# Mutating an antibody Fv against a bacterial nucleotidyltransferase domain

The target was a bacterial nucleotidyltransferase domain protein, possibly one domain of a longer chain.

Target sequence: MPINEEILKIKDIILNSVDCERIYLFGSYAYGTPTADSDYDFYVVLKDDFPEKPIIAMEMINRSLMNFNTRMPIDVLANYKNRFEYRSSQPTIERKINKEGILLYG

The binder was an antibody Fv, comprising the variable domains of a heavy chain (HC) and a light chain (LC). Residues are numbered sequentially along each chain, not by an antibody scheme.

Starting design: VH: QVHLVQSGAEVKEPGSSVTVSCKASGGNFRRRVISWVRQAPGQGLEWMGGILIARGLTTSAQRFQGRVTFTADESTTTVYMDLSSLRSDDTAVYYCARGLGELPPTSKEIRNEPFDSWGQGTLVTVSS VL: EIVMTQSPATLSLSSGERATLSCRASRSVYINLAWYQQKPGQAPRLLIYDIFIRDTGFSARFAGSGSGTEFTLTISSLQSEDSAIYYCQQSRKNEPPTFGQGTKVEIK

Computed backbone of the complex, before any changes:
Amino acid sequence: MPINEEILKIKDIILNSVDCERIYLFGSYAYGTPTADSDYDFYVVLKDDFPEKPIIAMEMINRSLMNFNTRMPIDVLANYKNRFEYRSSQPTIERKINKEGILLYG
Amino acid sequence: QVHLVQSGAEVKEPGSSVTVSCKASGGNFRRRVISWVRQAPGQGLEWMGGILIARGLTTSAQRFQGRVTFTADESTTTVYMDLSSLRSDDTAVYYCARGLGELPPTSKEIRNEPFDSWGQGTLVTVSS
Amino acid sequence: EIVMTQSPATLSLSSGERATLSCRASRSVYINLAWYQQKPGQAPRLLIYDIFIRDTGFSARFAGSGSGTEFTLTISSLQSEDSAIYYCQQSRKNEPPTFGQGTKVEIK
């Protein structure tokens, strides 16, 4: 049961912060090896016409998460759809996320 | 805490039009989608479409395209559904309902979502 | 569009019994599944979203489960105020929202 209520609530905060194509859960919670020191790891695939740079999208999301009460560290990465797809064709973290990540939205 | 208050019941002749209003209060709805769902007597629920109030973006179900128009007055926090060319099978209770999430400021399209607040419903009866 | 099919049409049970309501989607809706409760003469009320997240104000007796195309709403100890029609609804991205035809829950 890798997806819990807390993960889904974070997904909704992301959806309400930035206009995106997909949201993936990745890392130990997605791949089945979480520990007490594990993070929640999210990758946000932004629309190609998203009006800000990916770093700004990550800042917008992190601002929205400031009020979410959780003990787990939350890591958020973002990129445009065309860059995510290109990087997925290369030996990158995006390739693993595209193949093995849990799709929470998209 | 959000209240959606709809206009009163209507009795209409076939071929006419109806406008149902939905006034929102008690919350932020500027970046919220207000959707319309109808329920014929003894029947289930049918989504008709909706409007994103702040930017006037609309969507409508294919079967109502050409007959339904959604508008909003942001200053009065009121949404309107206008359904034209009425026929007897349009007899139903029409609900307005608010989408669960607040859309990002940069949104260019309406997102599908569940509905967390519902108006009381407006019965529209189309006489035979 | 995605067809949502609910079963049974009517579920008649005694107070205190466990009610199990089924909802099946014609194509995967991923996690985009909600449940509504509608009492006679009232508007529907959001009960559960994202398969299993209960809306505030509903008892923990209500639980959602499932994935993809098969979903279940369970009421663990049926009470008289639970008598209502329950609808499932999908909200999958890029699909028009659709509802199941409903399951009526009655207390004997």

The site on the target took in the N-terminal helix, including E5, L8, K11 and L15, and the stretch running from N16 to E21. It also covered a loop from K47 to P51 and the C-terminal residues L103 to G106.

Every structure and binding effect described here was inferred by computation, and none was observed in an experiment. Each variant was built on the working design, meaning the best one so far, and compared with it.

## HC CDR3 and the surface around target N16

HC R111W was computed to be strongly unfavorable. The arginine had lain against target L15 and Y105 while hydrogen bonding to N16 and the backbone of L15. With tryptophan, the complex could not be modelled reliably. Arginine combines a flexible, largely nonpolar stem with a tip rich in hydrogen-bond donors, and a rigid indole probably could not do both jobs.

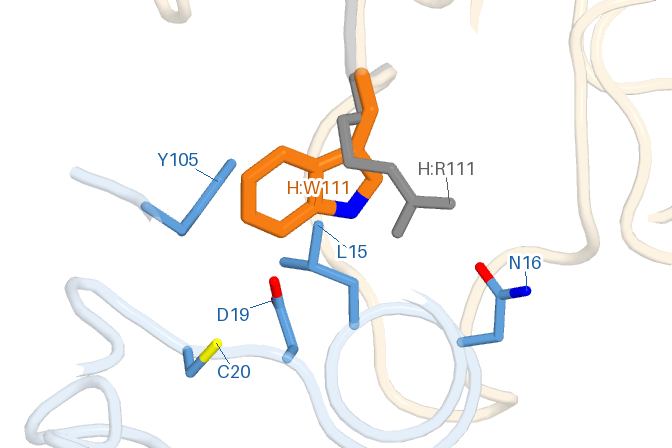
HC R111W, laid onto the working design's pose near target L15, N16 and Y105, with the old side chain in gray, the new one in orange and target residues in blue. Here and below, any dashes link polar atoms that lie close in one sampled model; a bond that most other predictions lack is treated as absent in the text.

HC P104L scored far below the working design. Proline had rested along target N16, S17, V18 and D19, whereas the leucine variant had no dependable binding arrangement. Proline's compact ring restricts the backbone, so the mutation may have loosened the loop or added bulk where there was little room.

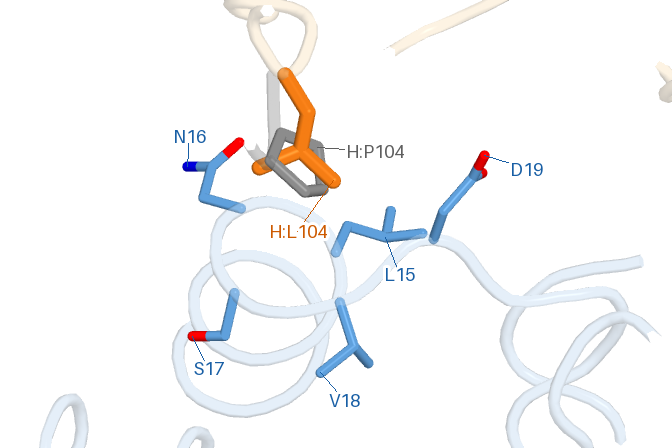
HC P104L beside the target stretch from L15 to D19.

For HC E102K, the computed effect was unfavorable. Glutamate and lysine each only grazed target N16, so direct contacts did not explain the cost of reversing the charge.

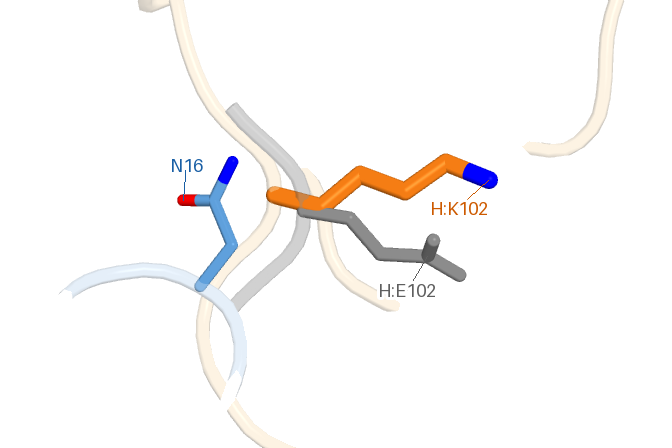
HC E102K with target N16.

HC K108R scored about level with the working design. Both residues formed a salt bridge with target D49, suggesting that either long, positive side chain could serve this carboxylate. Lysine was kept.

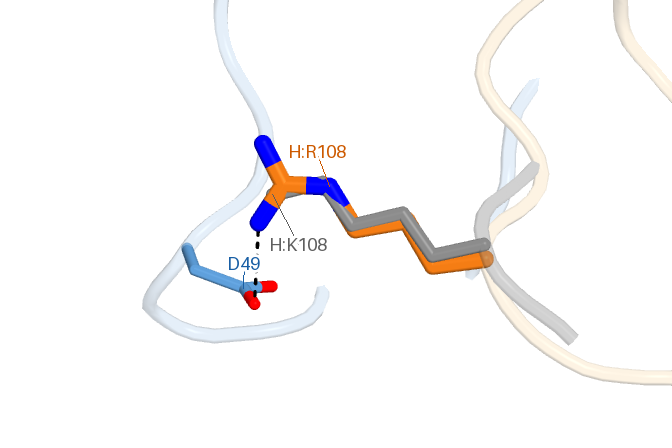
HC K108R with target D49.

HC T106S was computed to be essentially neutral. Threonine had brushed target D19 and P51, and serine settled against P51 alone. The methyl group that distinguishes them apparently contributed little, and threonine stayed.

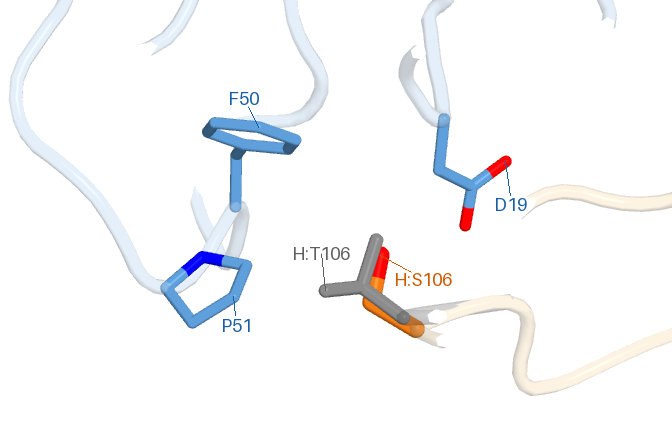
HC T106S near target D19, F50 and P51.

HC R111N fell far below the working design in score. No trustworthy complex emerged to replace arginine's contacts with target L15, N16 and Y105. Asparagine can donate hydrogen bonds, but it is short and uncharged, so polarity alone seemed insufficient at this position.

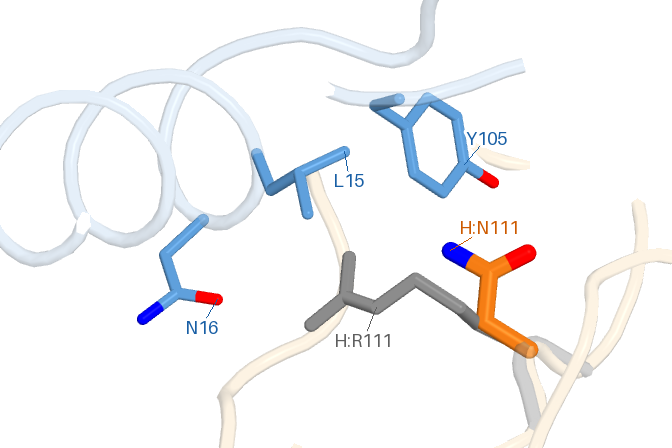
HC R111N, laid onto the working design's pose near target L15, N16 and Y105.

HC G101E was computed to be highly unfavorable. Glycine had made only glancing contact with target N16, yet glutamate left the placement of the Fv uncertain. A residue with few contacts can still matter: glycine takes up minimal space and permits backbone angles that other residues resist.

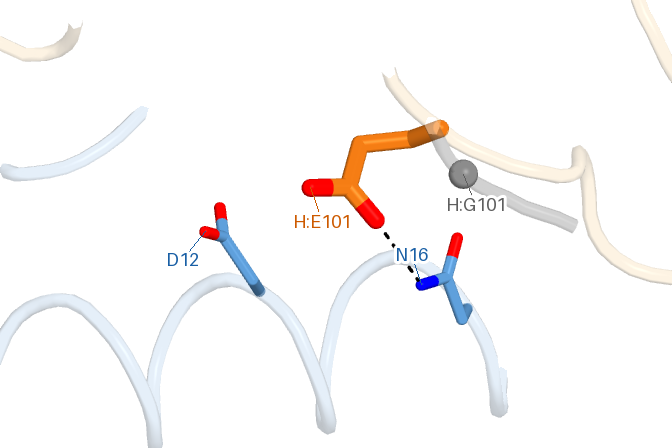
HC G101E near target D12 and N16.

With HC R111F, the score dropped far below that of the working design, and again no convincing complex was obtained. Phenylalanine might have offered a nonpolar face to target L15 and Y105, but its side chain could not replace arginine's hydrogen bonds. Taken together, the substitutions suggested that this position needed arginine's combination of reach, donors and perhaps charge.

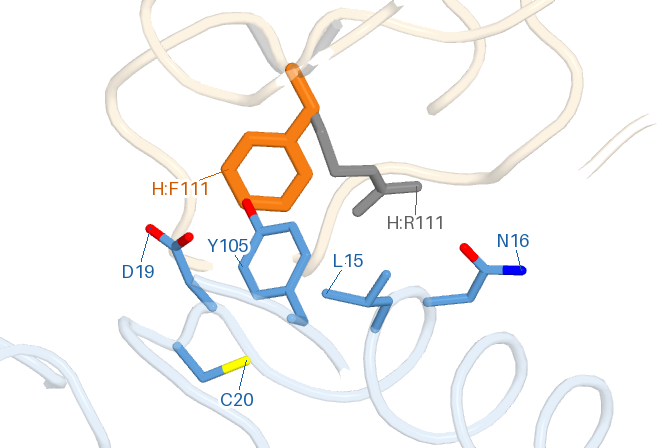
HC R111F, laid onto the working design's pose near target L15, N16 and Y105.

HC G101D also scored far below the working design. Like glutamate, the shorter aspartate gave no reliable model in place of glycine's light touch on target N16. Both replacements added a side chain and a negative charge, so crowding, backbone strain and charge could not be told apart as causes.

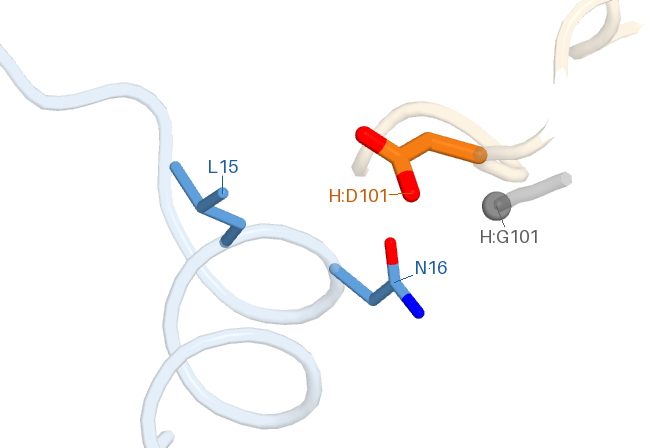
HC G101D near target L15 and N16.

HC L103I was computed to be favorable and became part of the working design. Leucine had just reached target N16, while isoleucine made no consistent contact with the target. The gains appeared elsewhere: HC R31 in CDR1 hydrogen bonded to the backbone of N16, and HC E102 pressed more closely against that residue. Isoleucine branches next to the backbone and may have helped indirectly, by adjusting the loop's shape.

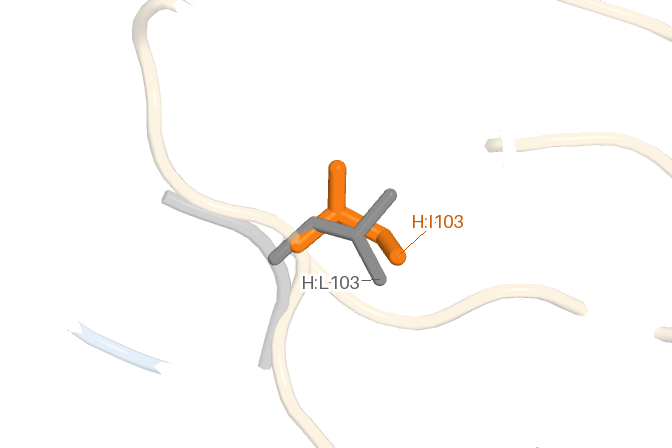
HC L103I, with no target residue close enough to be drawn.

## The target's D19 and P51 loops and N-terminal helix

The variant HC T106H + HC S107A + LC F52I scored above the working design, and all three mutations were carried forward. HC T106 had by then been contacting only target P51. Histidine spread across V18, D19, F50 and P51 and hydrogen bonded to the backbone of D19, a plausible fit for a flat, polar ring. HC A107 leaned on target D19 as serine had.

In LC CDR2, isoleucine kept phenylalanine's contacts with target N4, E5 and L8 but gave up I3, so a smaller nonpolar residue could still cover the start of the helix. Because the mutations arrived together, none could be credited individually.

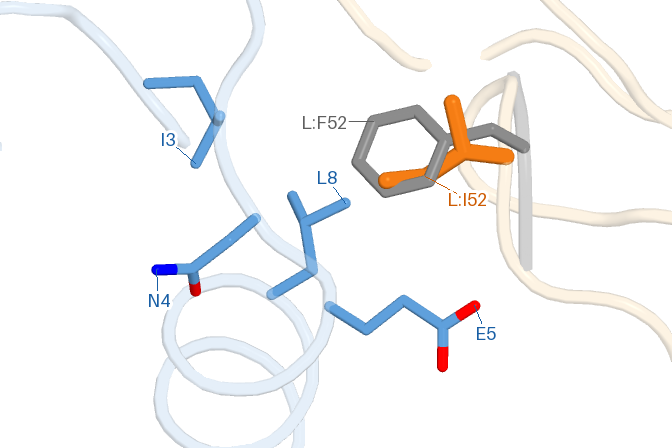
LC F52I with target I3, N4, E5 and L8.

## LC CDR1 and the target's C terminus

For LC Y30L, the computed effect was favorable, and the working design took on the leucine. Tyrosine had only skimmed target L103, whereas leucine nestled against L103, Y105 and G106. LC R92 in CDR3 also gained a hydrogen bond to the backbone of target G106, although LC I31 lost its contact with target L104. The smaller aliphatic side chain probably fitted this largely nonpolar strand end more closely than the phenol ring had.

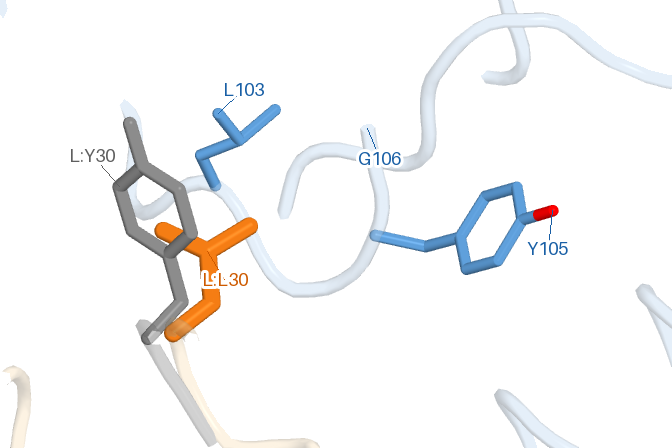
LC Y30L with target L103, Y105 and G106.

## The HC loops along target N16 to D19

HC H106S scored about the same as the working design, which retained histidine. Serine preserved the contact with target P51 but lost those with V18, D19 and F50, along with the backbone hydrogen bond. The contacts did not explain why this cost so little. The result cautioned against attributing the earlier combined gain to histidine simply because it touched more of the target.

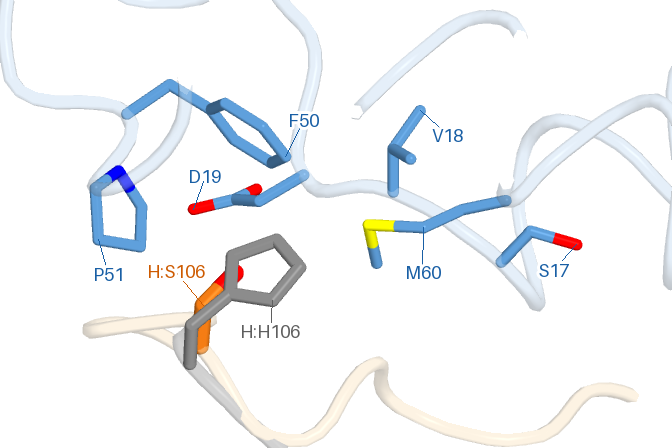
HC H106S near target V18, D19, F50 and P51.

HC R31K + HC A107I + HC K108R was computed to be unfavorable and was not adopted. HC K31 lost arginine's hydrogen bond to the backbone of target N16 and found no lasting partner. HC I107 lay against target N16 and V18, where alanine had met D19. HC R108 kept the salt bridge to target D49 and added a salt bridge and a backbone hydrogen bond with D19.

Neighboring contacts shifted too. HC P104 moved from target S17 and V18 to N16, HC E102 lost its close fit against N16, and HC H106 gained hydrogen bonds to the backbones of N16 and S17. The new bonds apparently did not repay the losses. HC K108R alone had been neutral in an earlier design, which cast suspicion on the other two mutations without isolating either.

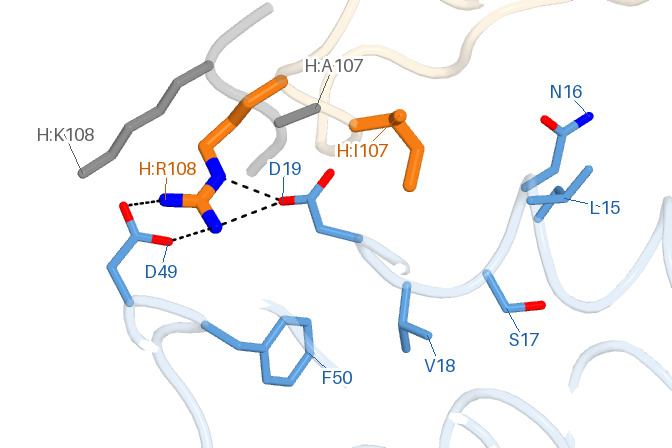
HC K108R and HC A107I near target N16, V18, D19 and D49.

## The interface as a whole

The best design carried HC L103I + HC T106H + HC S107A + LC Y30L + LC F52I. It scored far above the starting design, and its interface was predicted with confidence.

Final design: VH: QVHLVQSGAEVKEPGSSVTVSCKASGGNFRRRVISWVRQAPGQGLEWMGGILIARGLTTSAQRFQGRVTFTADESTTTVYMDLSSLRSDDTAVYYCARGLGEIPPHAKEIRNEPFDSWGQGTLVTVSS VL: EIVMTQSPATLSLSSGERATLSCRASRSVLINLAWYQQKPGQAPRLLIYDIIIRDTGFSARFAGSGSGTEFTLTISSLQSEDSAIYYCQQSRKNEPPTFGQGTKVEIK

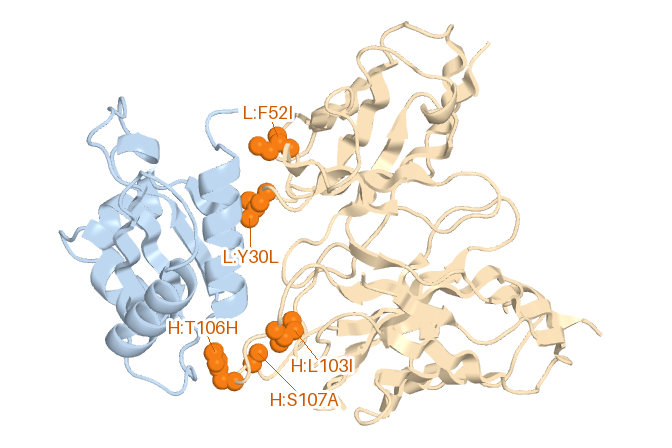
The final complex, with the target in pale blue, the binder in pale orange and side chains that differ from the start as orange spheres.

The predictions favored an interface centered on target L15 to D19. They called for arginine at HC 111 to span target L15, N16 and Y105, with glycine at HC 101 and proline at HC 104 probably maintaining the loop's fit. Isoleucine was preferred to leucine at HC 103, and glutamate to lysine at HC 102. At the target's C terminus, LC 30 was better served by leucine than by tyrosine.

Around this center, the modelled complex placed LC I31, I52 and I53 against target L8. Salt bridges joined HC E109 to target K47, LC D50 to K11 and LC K93 to E21, though these were never tested by mutation. HC 108 accepted lysine or arginine opposite target D49, and HC 106 tolerated threonine, serine or histidine.

The predictions argued against aromatic or short polar replacements for HC R111, acidic residues at HC 101, leucine at HC 104, and the combination of lysine at HC 31, isoleucine at HC 107 and arginine at HC 108. They favored preserving the fit around target N16 over simply adding contacts.